# Fitting a minibinder to ribosomal silencing factor RsfS

The target is bacterial RsfS: MLRDLSIAALDEHKAIDIQSIDVRQQTDITDYLIIASGNSDRQLRALADAVIDKVRGEGVRPLGKEGASGSDWMLVDLGDVVVHLMRPETRDFYQIERLWGELPKVRSQGNEG

The starting binder has 88 residues: MSEAMRKIAEKLASLPPVERLVYLAIYLSMMHAGRSDEEVLEAFESGSYEEILELLRERAREILEEGADDPTPLERWLVRKLAKIILR

Co-folded model of the target and the binder:
């Protein structure tokens, strides 16, 4: 499962504050968001590479990666999982997991609450 | 979390899924430009969806055509996911 593989890779490489949000009831663009932090741009790149290597070992090809070398924020798009890797200060500034984590679930016959 | 941020989250929660993504993209654009969460909230409360969408179209042109201002990775990703709405 991509979510569990991604979390395992992040944990093995000492990512900080790994959060996972199930968004399957909230949107169709992905199934899970994962947000984690690293303390340097080099660690963010290493975390991104670790996730990519882990899922490739299970036969999954990433759809894309955003974020330049030296960036304080990298995004790895695995299709059913999108991984956000951020410096702690950048993560606190944007607060995307808090905004996204509070969204109401969308029902299949949907009134949206 | 500040009161402004809480109200931003409540606004996003009130929207249909596609509109949430449009507003999220504008949130990212404004925060990247150095605006406060109070300024974002005011824009969200004063603007119609159509106005917010037009701001996104302007930002998307900058990202796709100019390429030089280092947009956030999520902003870039969202512009690609919303391309059909933006280019309509």
């Amino acid at each position: 499962m991509l979510r569990d593989l991604s979390i395992a890779a992040l944990d093995e490489h000492k990512a900080i504050d790994i959060q996972s949000i199930d968004v399957r009831q909230q949107t169709d663009i992905t199934d899970y968001l994962i947000i984690a932090s690293g303390n340097s741009d080099r660690q963010l790149r290493a975390l991104a590479d670790a996730v990519i290597d882990k899922v490739r070992g299970e036969g999954v090809r990433p759809l894309g990666k955003e974020g330049a070398s030296g960036s304080d924020w990298m995004l790895v798009d695995l299709g059913d999982v999108v991984v956000h890797l951020m410096r702690p200060e950048t993560r606190d500034f944007y607060q995307i997991e808090r905004l996204w984590g509070e969204l109401p679930k969308v029902r299949s016959q949907g009134n949206e609450g | 979390m500040s009161e402004a941020m809480r109200k931003i989250a409540e606004k996003l929660a009130s929207l249909p899924p596609v509109e949430r993504l449009v507003y999220l993209a504008i949130y990212l654009s404004m925060m990247h430009a150095g605006r406060s969460d109070e300024e974002v909230l005011e824009a969200f409360e004063s603007g119609s969806y159509e106005e917010i969408l037009e701001l996104l179209r302007e930002r998307a042109r900058e990202i796709l055509e100019e390429g030089a201002d280092d947009p956030t990775p999520l902003e870039r990703w969202l512009v690609r996911k919303l391309a059909k709405i933006i280019l309509r």

The site combines hydrophobic target residues (I29, W73, L75, Y94, L99, W100) with acidic ones (D28, E66, D77). The binder meets it mainly through helices 1, 2 and 5. All structures and effects on binding here are computed, not measured.

Each design modifies the template, meaning the best design so far. Residues belong to the binder unless marked as the target's.

## Around target W73 and L75

L28 rests against target Y94. Can L28->R be made without losing predicted binding?

No, binding likely drops. No reliable pose emerges, but a charge is probably unwelcome among these nonpolar groups.

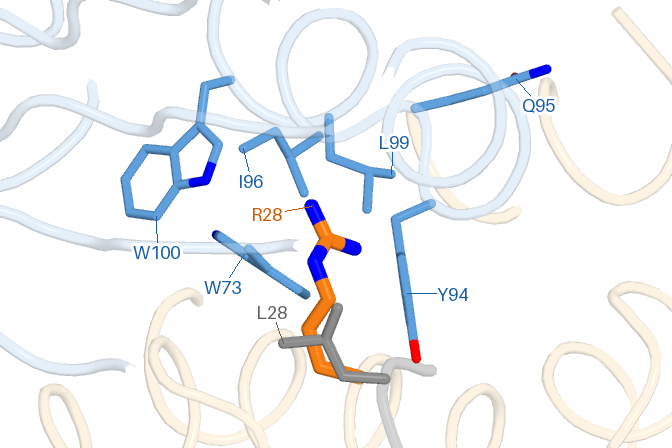
L28->R near target W73, Y94 and I96, with the old side chain gray, the new one orange and target residues blue. These views use one predicted model apiece and draw its polar contacts as dashes; the discussion ignores those that don't recur across predictions.

P73 touches target E66 and W73. Does P73->T increase predicted binding, decrease it or leave it unchanged?

It decreases it sharply, and the pose becomes uncertain. Proline's rigid ring may shape the start of helix 5 in a way threonine cannot.

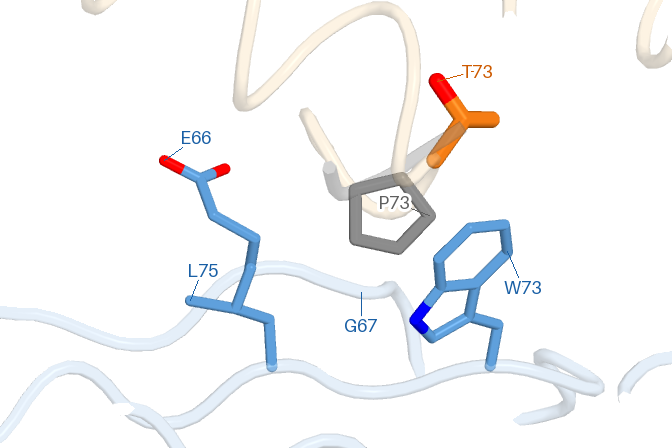
P73->T laid onto the template's pose, beside target E66 and W73.

W77 contacts target I29, L75 and V82 and hydrogen-bonds to target D77. Which is predicted to bind more tightly, W77->Y or the template?

The variant, by far, and it becomes the template. Tyrosine keeps the same neighbours without that hydrogen bond, while R80 gains a salt bridge to target D77. The smaller ring may fit this patch better.

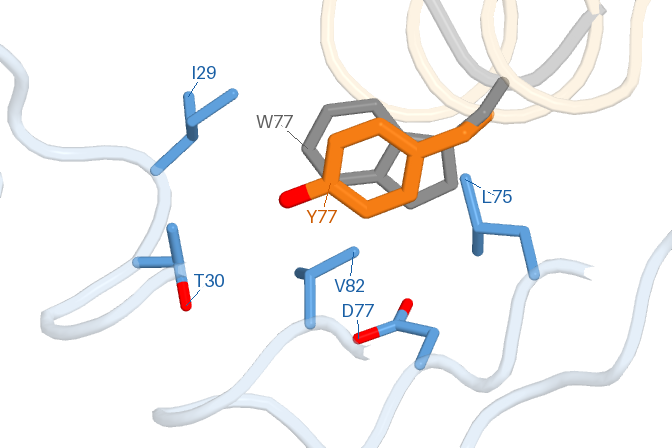
W77->Y among target I29, L75, D77 and V82.

## Along target F93 to L99

M5 grazes target Q95 and L99. Does M5->F retain less predicted affinity than the template?

No, it holds more and is carried forward. Phenylalanine lies against target Q95, R98 and L99, its broad ring probably covering surface that methionine scarcely reaches.

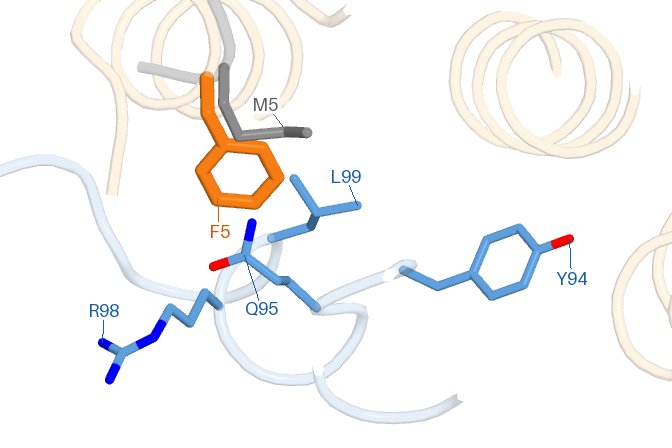
M5->F beside target Q95, R98 and L99.

M31 touches target F93 and Y94, while V18, A68 and I85 have no lasting target contact. Can V18->R, M31->R, A68->P and I85->E be combined without losing predicted binding?

Yes, binding should improve, and all four enter the template. R18 forms a salt bridge with target D28, R31 keeps target F93, and L24 reaches target L99, although Y27 loses its hydrogen bond to the backbone of target Y94. The new charge pair may help, but no substitution can be credited alone.

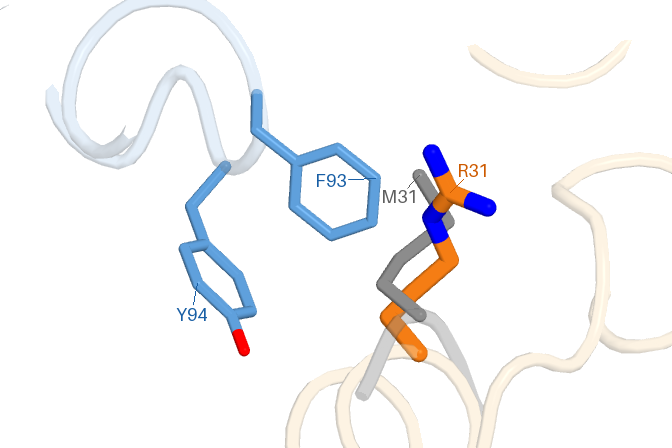
M31->R beside target F93 and Y94.

M1 brushes target R98, F5 covers target Q95, R98 and L99, Y27 meets target L99, and R31 meets target F93. How do M1->W, F5->L, Y27->F and R31->L together affect predicted binding?

It falls steeply. W1 reaches target R98 and E102, and F27 keeps target L99, but L5 and L31 make only glancing contacts. Thinner packing is a plausible cause, though the four effects cannot be separated.

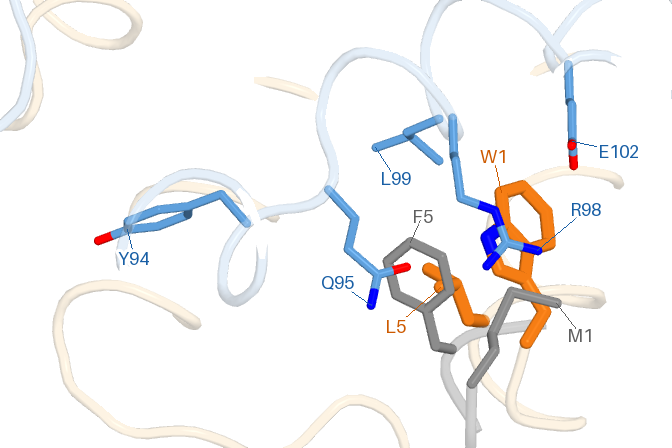
F5->L and M1->W near target Q95, R98, L99 and E102.

## The hydrophobic centre and its surroundings

L74 nestles among target W73, L75, H84, I96 and W100. Which has the tighter predicted binding, L74->E or the template?

The template. Glutamate keeps only target W73 and H84, and Y77 loses a hydrogen bond to the backbone of target I29. Burying a carboxylate here is probably costly.

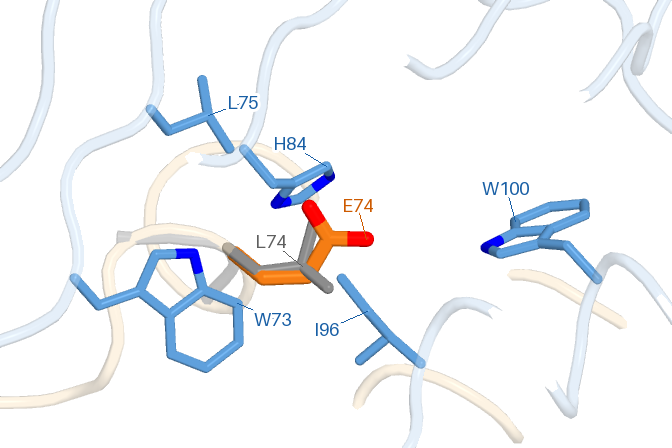
L74->E among target W73, L75, H84, I96 and W100.

D37, in helix 3, has no stable contact with the target. Does D37->L leave less predicted affinity?

No, it gives more and joins the template. L37 also lacks a target partner. Y27 regains its hydrogen bond to target Y94 and L24 leaves target L99, but the contacts offer no direct explanation.

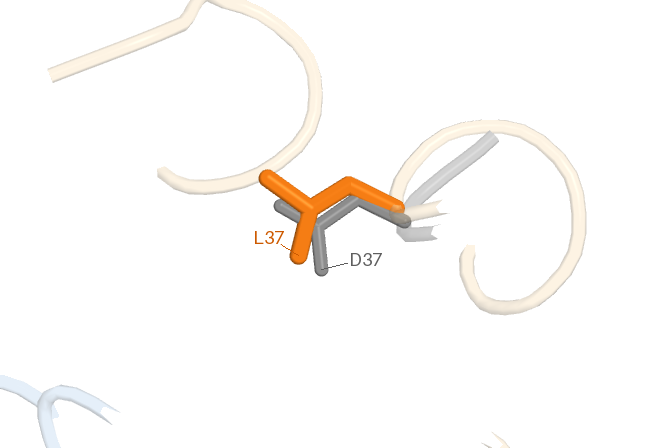
D37->L, with no target residue close enough to draw.

F5 and L12 share target L99, L21 touches target I29 and W100, and Y77 occupies the patch around target L75. Can F5->W, L12->V, L21->R and Y77->F be made together at no predicted cost?

No, binding likely drops a long way. W5 and F77 keep their neighbours, V12 shifts to target L103, and R21 trades target W100 for a salt bridge with target D28. Losing both leucines' contacts may contribute.

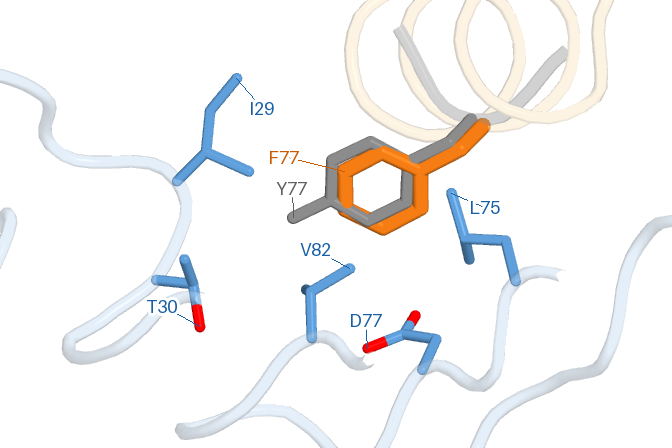
Y77->F among target I29, L75, D77 and V82.

R18 pairs with target D28, while P73, L74 and Y77 cover the strands around target W73 and L75. Do R18->N, P73->G, L74->V and Y77->R together raise, lower or preserve predicted binding?

They lower it greatly, leaving no dependable pose. Helix 5 probably suffers from a looser backbone, reduced nonpolar surface and a new charge all at once.

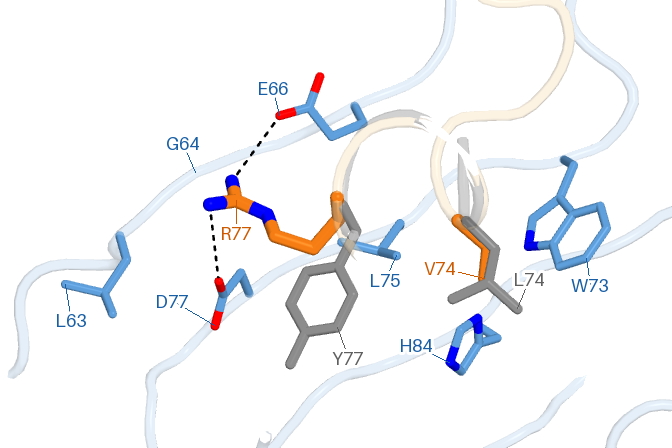
Y77->R and L74->V near target E66, W73, L75 and D77.

L21 and Y77 share target I29, L28 touches target W73 and Y94, and R80 bridges target E66 and D77. Which is expected to bind more tightly, the template or a design with L21->I, L28->F, Y77->F and R80->V?

The template, by a wide margin. I21 and F77 retain their partners and F28 adds target I96 and L99, but the salt bridges from positions 80 and 18 vanish. Their loss may outweigh the extra packing.

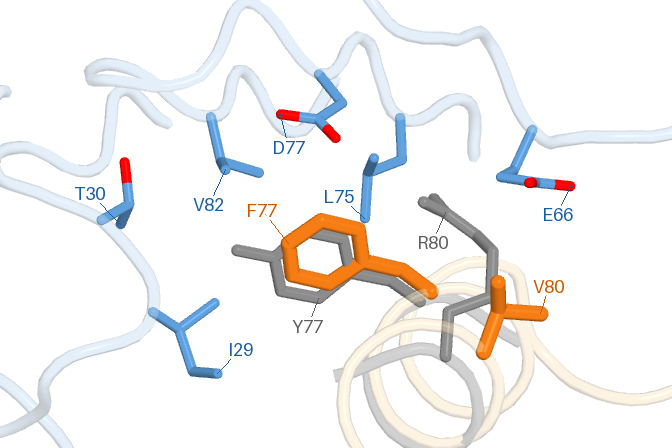
Y77->F and R80->V near target I29, E66, L75 and D77.

## The charged rim

E10, in helix 1, has no regular target partner. Does E10->Q retain less predicted affinity?

No, about the same, so the template stays. Glutamine finds no partner either, suggesting that this charge matters little.

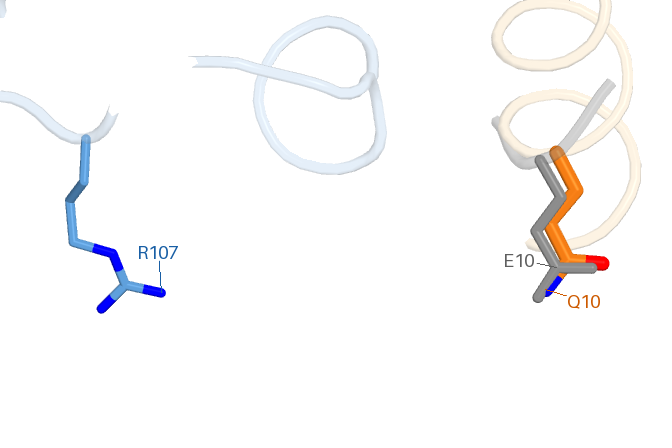
E10->Q near target R107.

R80 pairs with target E66 and D77. Can R80->K be made without sacrificing predicted binding?

Yes, binding should hold roughly steady, though the template keeps arginine. Lysine bridges only to target E66, so one such pair may suffice.

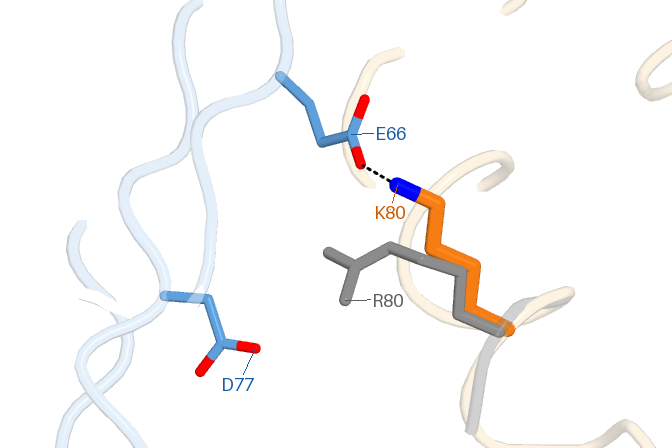
R80->K beside target E66 and D77.

Y77 lies against target I29, L75, D77 and V82. Is predicted binding higher, lower or unchanged with Y77->R?

Much lower. Arginine forms salt bridges with target E66 and D77 but abandons target I29 and V82, and R80 loses its bridge to target D77. Charge pairing apparently cannot replace the ring's fit.

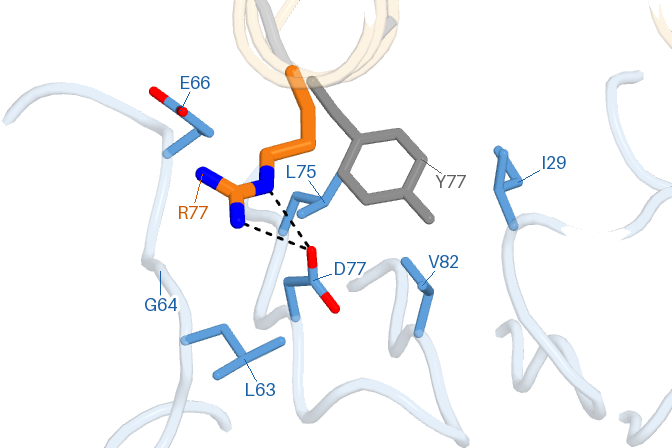
Y77->R among target I29, E66, D77 and V82.

F5 covers target Q95, R98 and L99, E10 has no target partner, and R18 and R80 pair with the target's acids. Which has stronger predicted binding, the template or a design with F5->W, E10->Q, R18->M and R80->M?

The template, by far. W5 keeps the same neighbours, while Q10 and both methionines make no lasting contact. The missing arginines are the likeliest cause, even though R76 picks up a salt bridge to target E66.

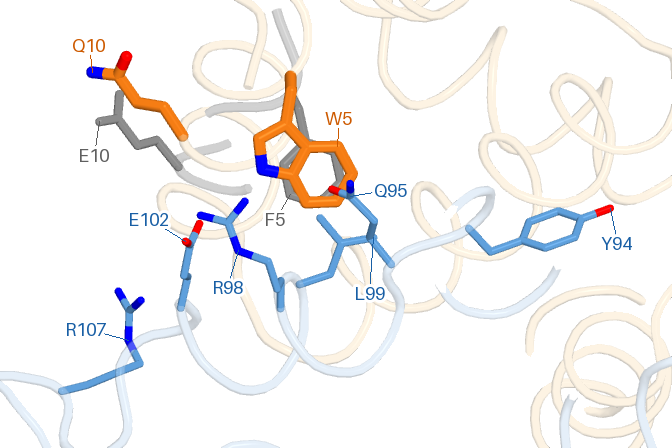
F5->W and E10->Q near target Q95, R98, L99 and R107.

## Beside target L99 and W100

L21 sits against target I29 and W100. Does L21->Y retain less predicted affinity?

Yes, far less. Tyrosine loses both partners and merely skims target T27, probably because it is too bulky or polar for this spot.

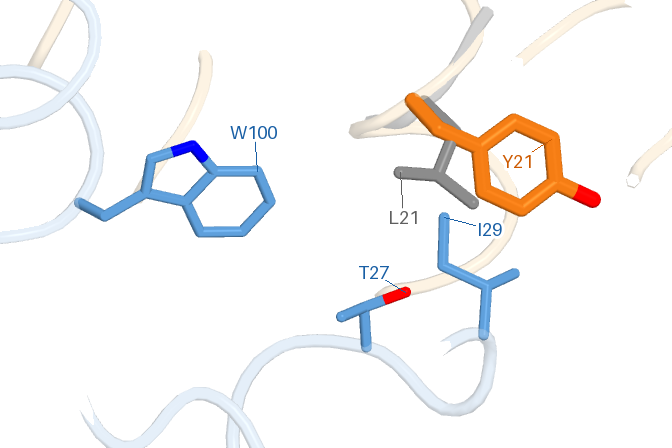
L21->Y near target T27, I29 and W100.

L12 leans on target L99. Can L12->V be made without weakening predicted binding?

No, binding likely drops. Valine hardly reaches target L99, suggesting that side-chain length matters here.

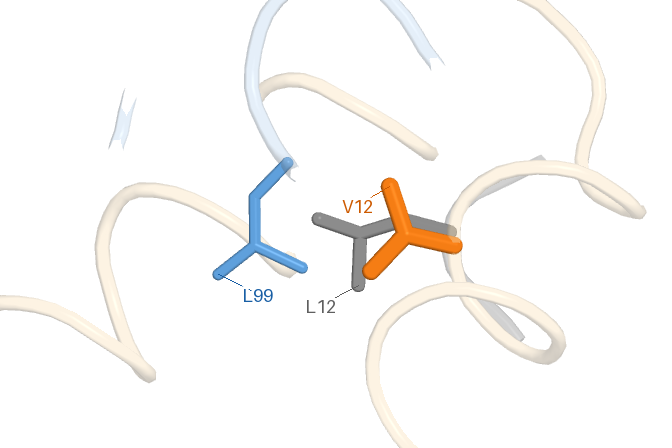
L12->V beside target L99.

## The whole interface

The best design carries M5->F, V18->R, M31->R, D37->L, A68->P, W77->Y and I85->E. Its interface is modelled with confidence, and it is predicted to bind far better than the starting binder.

Its sequence is: MSEAFRKIAEKLASLPPRERLVYLAIYLSMRHAGRSLEEVLEAFESGSYEEILELLRERAREILEEGPDDPTPLERYLVRKLAKEILR

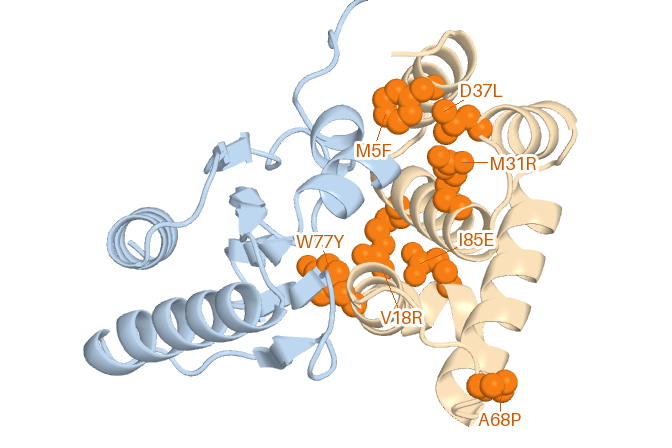
The final complex, with the target pale blue, the binder pale orange and side chains that differ from the start as orange spheres.

The predictions favor a closely fitted hydrophobic centre. On helix 5, that means proline at 73, leucine at 74 and tyrosine rather than tryptophan or arginine at 77. On helix 2, leucines at 21 and 28 cover target I29, W100, W73 and Y94. On helix 1, phenylalanine at 5 and leucine at 12 reach target L99.

At the rim, they favor positive side chains at 80, facing target E66, and probably at 18, facing target D28, although those charges are only added or removed alongside other substitutions. They disfavor charges at 28, 74 and 77, threonine at 73, tyrosine at 21 and a shorter side chain at 12.